Side-chain changes in a nanobody directed against a DUF1904 domain-containing protein

The starting design was a 113-residue nanobody modelled against a mainly helical face of a DUF1904 domain-containing protein from candidate-phylum bacteria. All structures and binding effects described here were computed, and none was measured.

Target sequence: MPTVNLYFVQQKNSKELQFFVPKLKEFLAEKLTCGDVKLTTKEISVRFIQVSGGEMIGRVELEITAHSFSERVQKQDEICREVMAYIKENLPSVGDVKVWLKLCELGHSW

Starting nanobody: DVQLQASGGGSVQAGGSLRLSCVASQNLDKFVTLGWYRQVPGSQRERVALILPEFAHYAGSVEGRFTISRDNAKNSIYLQMNNLKPEDSAVYYCRAYDLTPYWGQGTQVTVSS

Residues were numbered sequentially along each chain, without an antibody numbering scheme. In the binder's CDR1, Val32 lay against target Phe20, Lys23 and Asn90, and Thr33 hydrogen-bonded to that asparagine. In CDR2, Leu52 and Pro53 met target Phe19, Phe55 covered target Lys15 and Glu16, and His57 hydrogen-bonded to the same glutamate. Binder Leu50, His57 and framework Arg47 gathered around target Pro92. In CDR3, Arg95 formed a salt bridge with target Glu89, Tyr97 rested on target Tyr86, Glu89 and Asn90, and Leu99 reached target Phe27. Each mutant was made from and compared with the baseline, the best design up to that point.

1. Binder Leu99 was changed to Phe, and the predicted verdict was destabilizing for binding. Leucine had made a nonpolar contact with target Phe27. A phenyl ring could in principle have done likewise, but the mutant could not be placed reliably on the target, so the contacts did not explain the loss. The starting design remained the baseline.

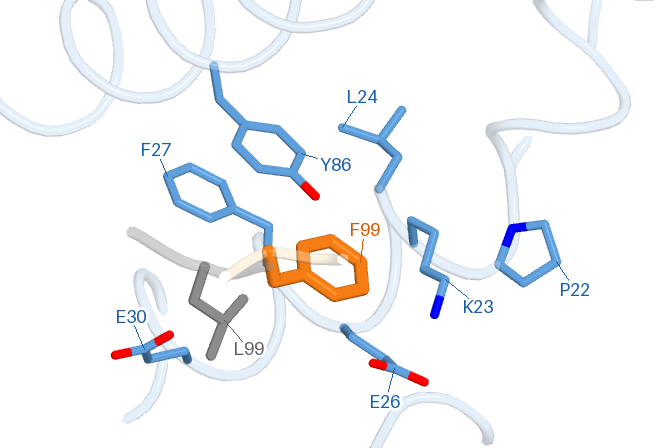
Binder Leu99 to Phe, with the old side chain in gray, the new one in orange and target residues, including Glu26, Phe27 and Glu30, in blue. In every panel, a dashed line is a polar contact in that particular model; the text follows the consensus of the predictions, so the two can differ.

2. When Phe31 to Gln, Val32 to Thr and Arg95 to Lys were introduced into the baseline, predicted binding declined. Phe31 had only grazed target Lys23, whereas Val32 had nestled against target Phe20 and Arg95 had engaged both the side chain and backbone of target Glu89. A hydroxyl beside the aromatic ring, or lysine's more limited hydrogen bonding, may have been costly. With no dependable pose and three simultaneous mutations, the cause stayed open, and the set was dropped.

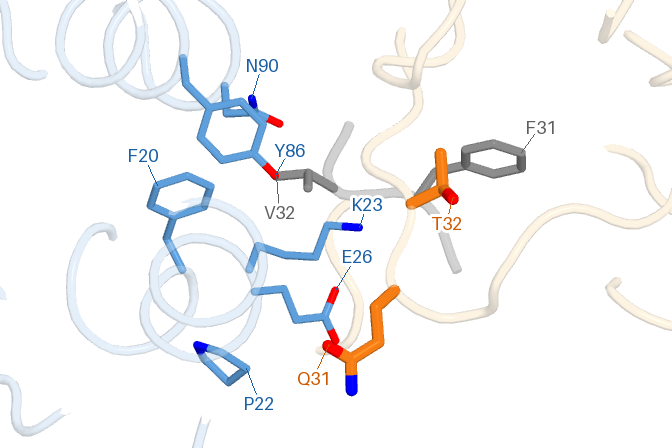
Binder Val32 to Thr and Phe31 to Gln, with target Phe20, Lys23, Tyr86 and Asn90.

3. Against the baseline, binder Pro53 to Tyr was predicted to bind far more strongly. Both residues lay on target Phe19, but tyrosine offered a broad aromatic face and lifted proline's constraint on the backbone. Nearby, binder Leu50 gained contact with target Asn90, and binder Leu52 with target Phe20, suggesting that CDR2 had settled more closely onto the surface. This mutant became the baseline.

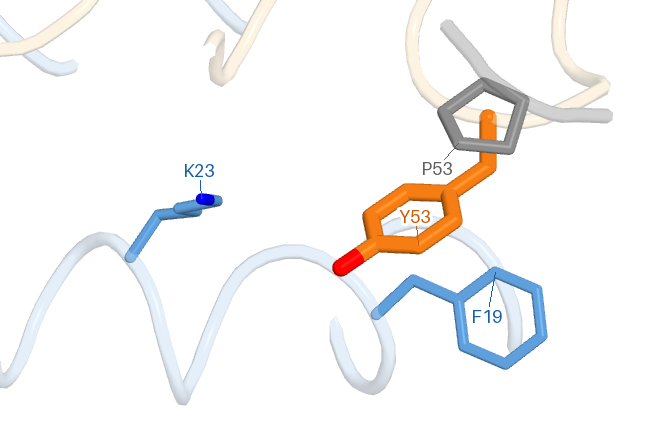
Binder Pro53 to Tyr, with target Phe19 and Lys23.

4. With binder Tyr53 to Trp in place, computed binding stayed about level. Tryptophan rested on target Phe19 as tyrosine had, and its larger ring found no further partner. Either aromatic side chain apparently sufficed, and Tyr53 was kept.

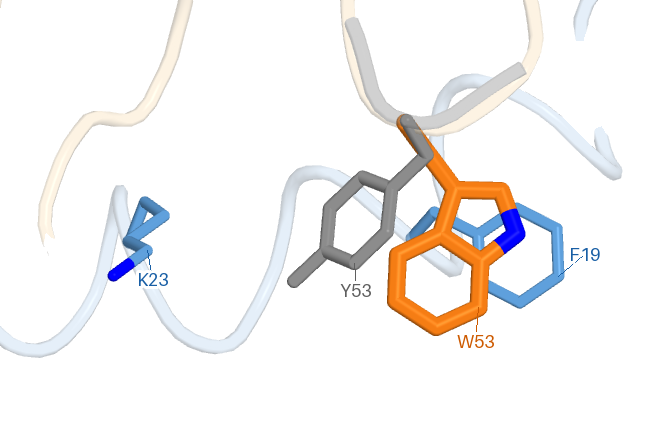
Binder Tyr53 to Trp, with target Phe19 and Lys23.

5. When Thr33 to Lys was introduced into the baseline, modelled binding was greatly weakened. Threonine had fitted against target Asn90 and hydrogen-bonded to it. The mutant yielded no trustworthy pose, but a long, charged side chain was plausibly hard to accommodate where a short hydroxyl-bearing one had sat. The mutation was discarded.

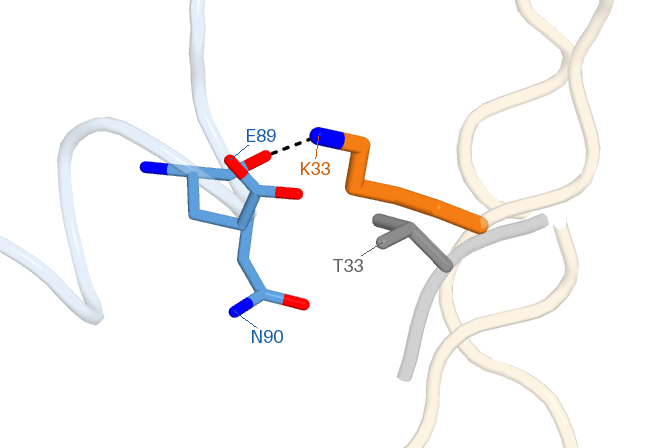
Binder Thr33 to Lys, with target Glu89 and Asn90.

6. The binder mutations Arg95 to Tyr, Tyr97 to Ser and Leu99 to Val were together predicted to be strongly destabilizing for binding. The original residues had supplied, respectively, the salt bridge to target Glu89, a ring across target Tyr86, Glu89 and Asn90, and contact with target Phe27 and Glu30. Removing the charge while shrinking the other two side chains probably undid much of the CDR3 interface, although the new arrangement was uncertain and the effects could not be separated. None was retained.

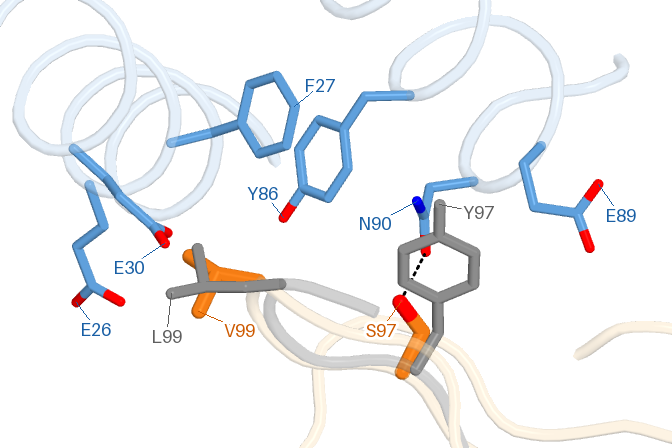
Binder Leu99 to Val and Tyr97 to Ser, with target Phe27, Glu30, Tyr86, Glu89 and Asn90.

7. When Thr33 to Asp and Leu50 to Asn entered the baseline, predicted binding declined sharply. Thr33 had hydrogen-bonded to target Asn90, and Leu50 had lain against target Asn90 and Pro92. No reliable complex emerged. Aspartate may have been repelled by target Glu89, and a polar amide may have suited the proline ring less well than leucine. The baseline stood.

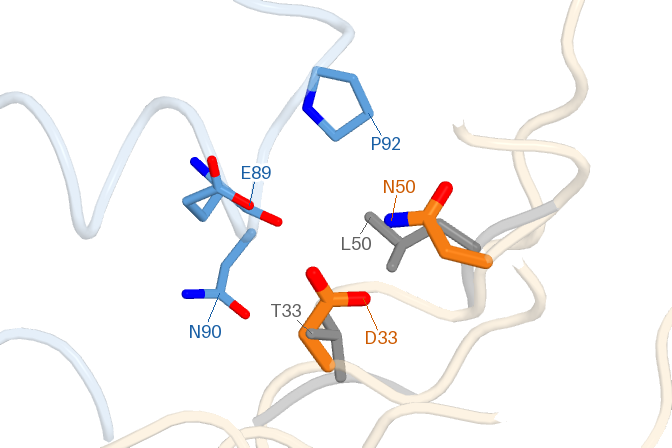
Binder Leu50 to Asn and Thr33 to Asp, superimposed on the earlier design's pose, with target Glu89, Asn90 and Pro92.

8. Relative to the baseline, the mutant carrying Asp29 to Asn, Thr33 to Pro and Leu52 to Glu was computed to bind far more weakly. Previously, the backbone of Asp29 had hydrogen-bonded to target Lys23, Thr33 had bonded to target Asn90, and Leu52 had touched target Phe20. Proline removed a hydroxyl and a backbone donor, while glutamate put a charge at a hydrophobic contact. Either could have contributed, but the pose was too uncertain to tell, and all three mutations were set aside.

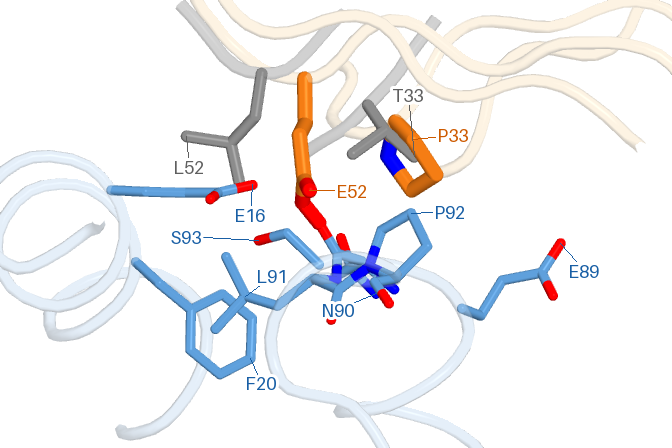
Binder Leu52 to Glu and Thr33 to Pro, with target Glu16, Phe20, Asn90 and Leu91.

9. With binder Leu52 to Ala in place, predicted binding fell steeply. Alanine no longer reached target Phe20 and only brushed target Glu16 and Asn90. Binder Val32, Leu50 and Phe55 also lost their respective contacts with target Tyr86, Asn90 and Phe19. A new backbone hydrogen bond from binder Asp98 to target Tyr86 and a contact between binder Leu99 and target Glu26 did not compensate. Hydrophobic bulk at position 52 thus appeared to seat the surrounding interface, and leucine was kept.

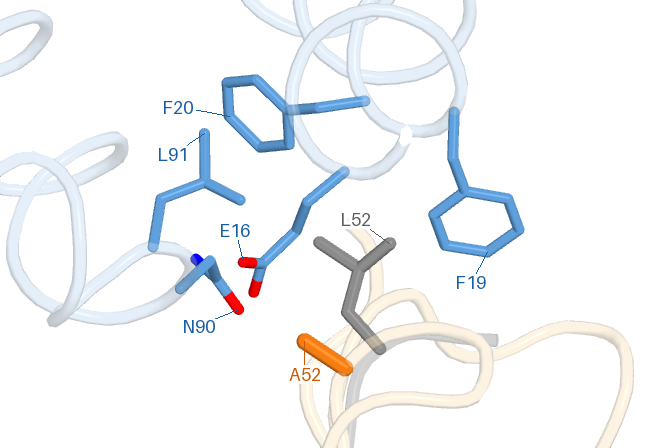
Binder Leu52 to Ala, with target Glu16, Phe19, Phe20, Asn90 and Leu91.

10. For binder Thr33 to Ser combined with Asp98 to Tyr, the computed verdict was stabilizing for binding. Serine preserved the hydrogen bond and close contact with target Asn90. Aspartate had scarcely met target Tyr86, whereas tyrosine lay against target Glu26 and hydrogen-bonded to it. That interaction was a plausible source of the gain, though this mutant alone could not apportion the credit. Both mutations passed into the baseline.

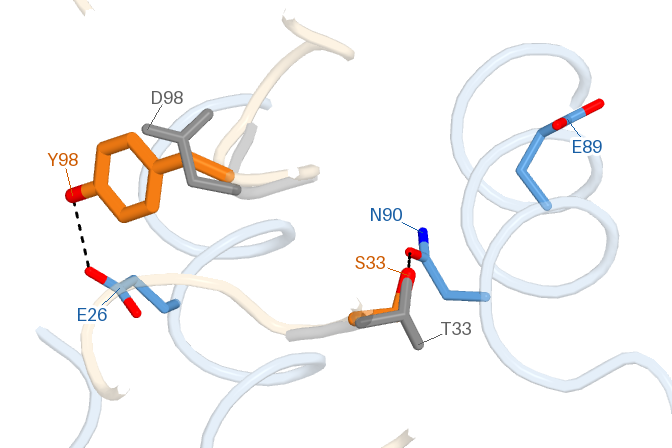
Binder Thr33 to Ser and Asp98 to Tyr, with target Glu26, Glu89 and Asn90.

11. When Phe31 to Tyr and Tyr98 to Asp were introduced into the baseline, modelled binding declined. Residue 31 remained at the edge of target Lys23, while residue 98 exchanged its hold on target Glu26 for a marginal contact with target Tyr86. The reversion seemed the likelier cause, since it removed a ring and restored a negative charge near an acidic surface. Neither mutation was carried forward.

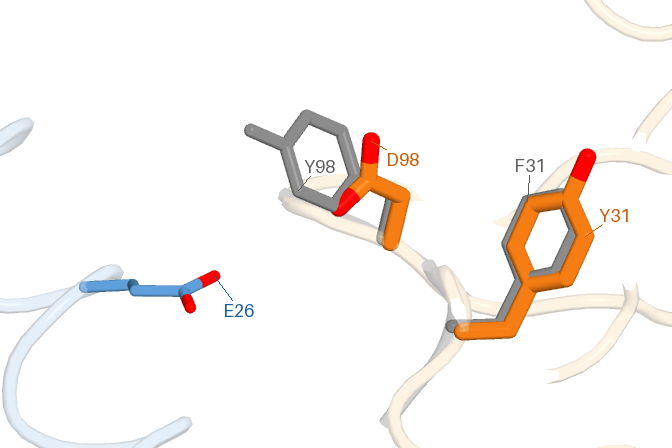
Binder Tyr98 to Asp and Phe31 to Tyr, with target Glu26.

12. Compared with the baseline, binder Lys30 to Arg with Tyr98 to Trp was roughly equivalent in predicted binding. Residue 30 hydrogen-bonded to target Lys23 through its backbone in both designs, which may explain why the exchange was tolerated. Tryptophan, with a donor in its ring, kept a hydrogen bond to target Glu26, although it did not lie against that residue as tyrosine had. The baseline was unchanged.

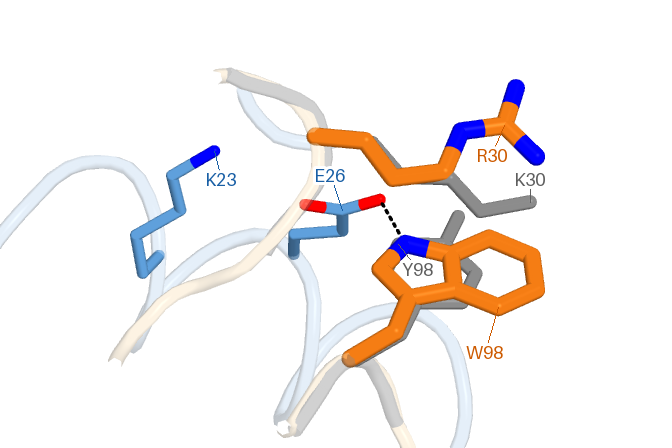
Binder Tyr98 to Trp and Lys30 to Arg, with target Lys23 and Glu26.

13. With binder Tyr98 to Asn in place, computed binding fell. Asparagine lost target Glu26 and merely skimmed target Tyr86, and the backbone hydrogen bond between binder Lys30 and target Lys23 also disappeared. Because this neutral residue fared poorly too, side-chain size seemed to matter here apart from charge. Tyr98 was retained.

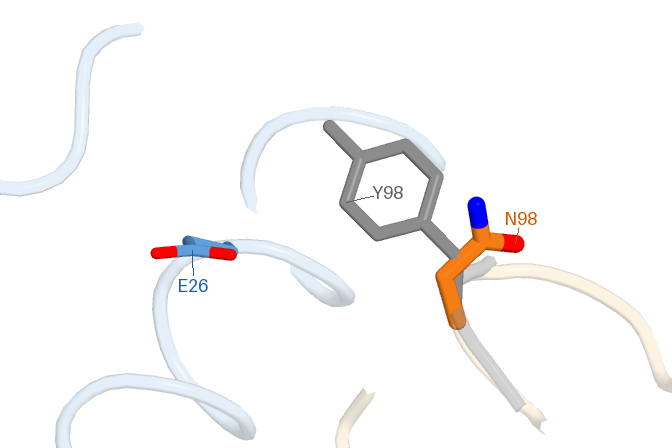
Binder Tyr98 to Asn, with target Glu26.

14. When Val32 to Ala was introduced into the baseline, predicted binding was left essentially unchanged. Alanine gave up target Phe20 but still touched target Lys23, Tyr86 and Asn90. Valine's extra bulk therefore appeared dispensable, but without a gain the mutation was not adopted.

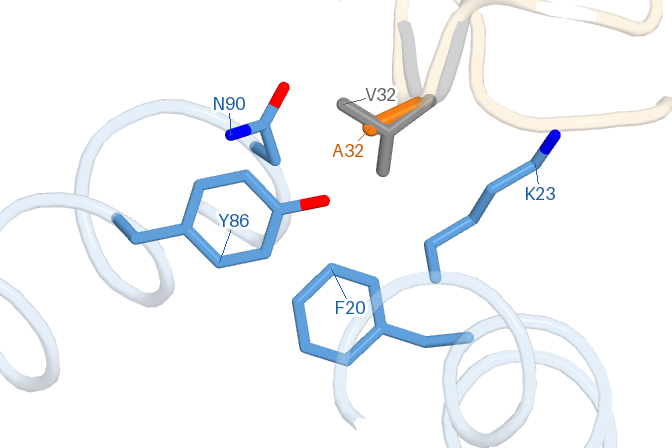
Binder Val32 to Ala, with target Phe20, Lys23, Tyr86 and Asn90.

15. Binder Tyr98 to Phe was predicted to be about neutral for binding. The ring remained against target Glu26, while the hydrogen bond vanished with the hydroxyl. Taken with the Trp, Asn and Asp mutants, this suggested that a large aromatic side chain mattered more than the bond itself. The baseline kept tyrosine.

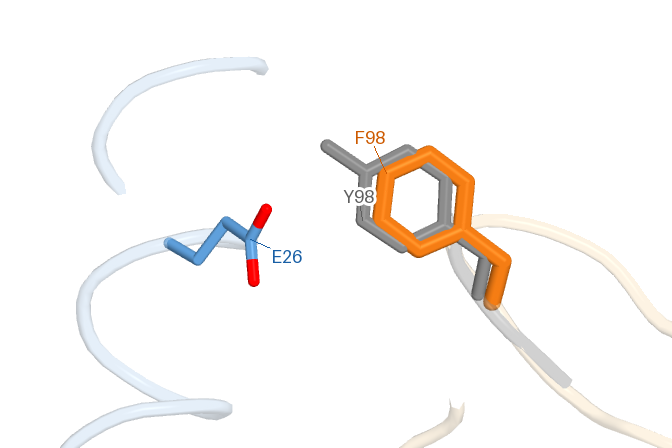
Binder Tyr98 to Phe, with target Glu26.

16. When Val32 to Ala, Leu52 to Met and Leu99 to Phe were introduced into the baseline, predicted binding improved. Ala32 again relinquished target Phe20. The longer, flexible Met52 kept leucine's contacts with target Phe20 and Leu91 and added Glu16, while Phe99 kept target Phe27 and Glu30 and added Glu26. Binder Ser33 gained a backbone hydrogen bond to target Asn90, whereas binder Tyr98 lost both its bond and its packing with target Glu26. Broader packing may explain the gain, but no single mutation could be credited: alone, Ala32 had been neutral and Phe99 unfavorable in the starting design, and Met52 had not been tried. All three were kept.

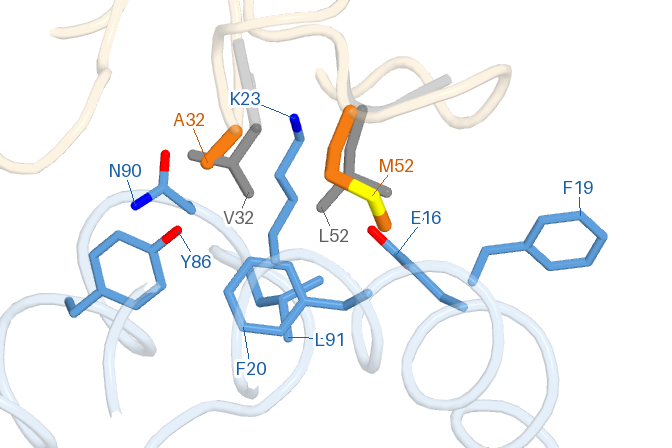
Binder Val32 to Ala and Leu52 to Met, with target Glu16, Phe20, Lys23, Tyr86, Asn90 and Leu91.

This last mutant was the best design overall and was predicted to bind far better than the start, with a confidently modelled interface. It carried Val32 to Ala, Thr33 to Ser, Leu52 to Met, Pro53 to Tyr, Asp98 to Tyr and Leu99 to Phe.

Final nanobody: DVQLQASGGGSVQAGGSLRLSCVASQNLDKFASLGWYRQVPGSQRERVALIMYEFAHYAGSVEGRFTISRDNAKNSIYLQMNNLKPEDSAVYYCRAYYFTPYWGQGTQVTVSS

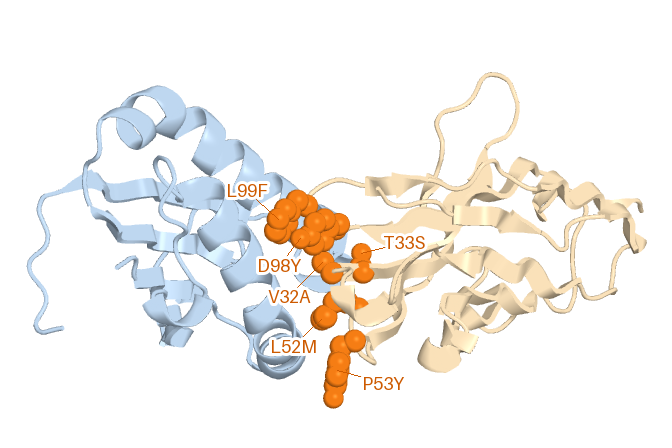
The whole final complex, with the target in pale blue, the binder in pale orange and the side chains that differ from the start as orange spheres.

Overall, the predictions favored a binder that covered target Phe19 and Phe20 with CDR2, using an aromatic residue at position 53 (Tyr or Trp) and a sizeable hydrophobic one at 52 (Leu or Met). They favored a small hydroxyl-bearing residue at binder position 33 to hydrogen-bond with target Asn90, and accepted Val or Ala at 32. Every improved design kept binder Arg95 on target Glu89 and binder Tyr97 on target Tyr86, although neither was varied alone. Toward target Glu26, Phe27 and Glu30, the models preferred an aromatic residue at binder position 98 and a hydrophobic one at 99. The value of Phe99 seemed to depend on its surroundings, and in the final design it contacted Glu26 in place of Tyr98. The clearest choices to avoid were Lys at binder position 33, Ala at 52 and Asn at 98. Asp or Pro at 33, Glu at 52, Asp at 98 and replacements of Arg95 or Tyr97 were also disfavored, though only on the evidence of combined mutations.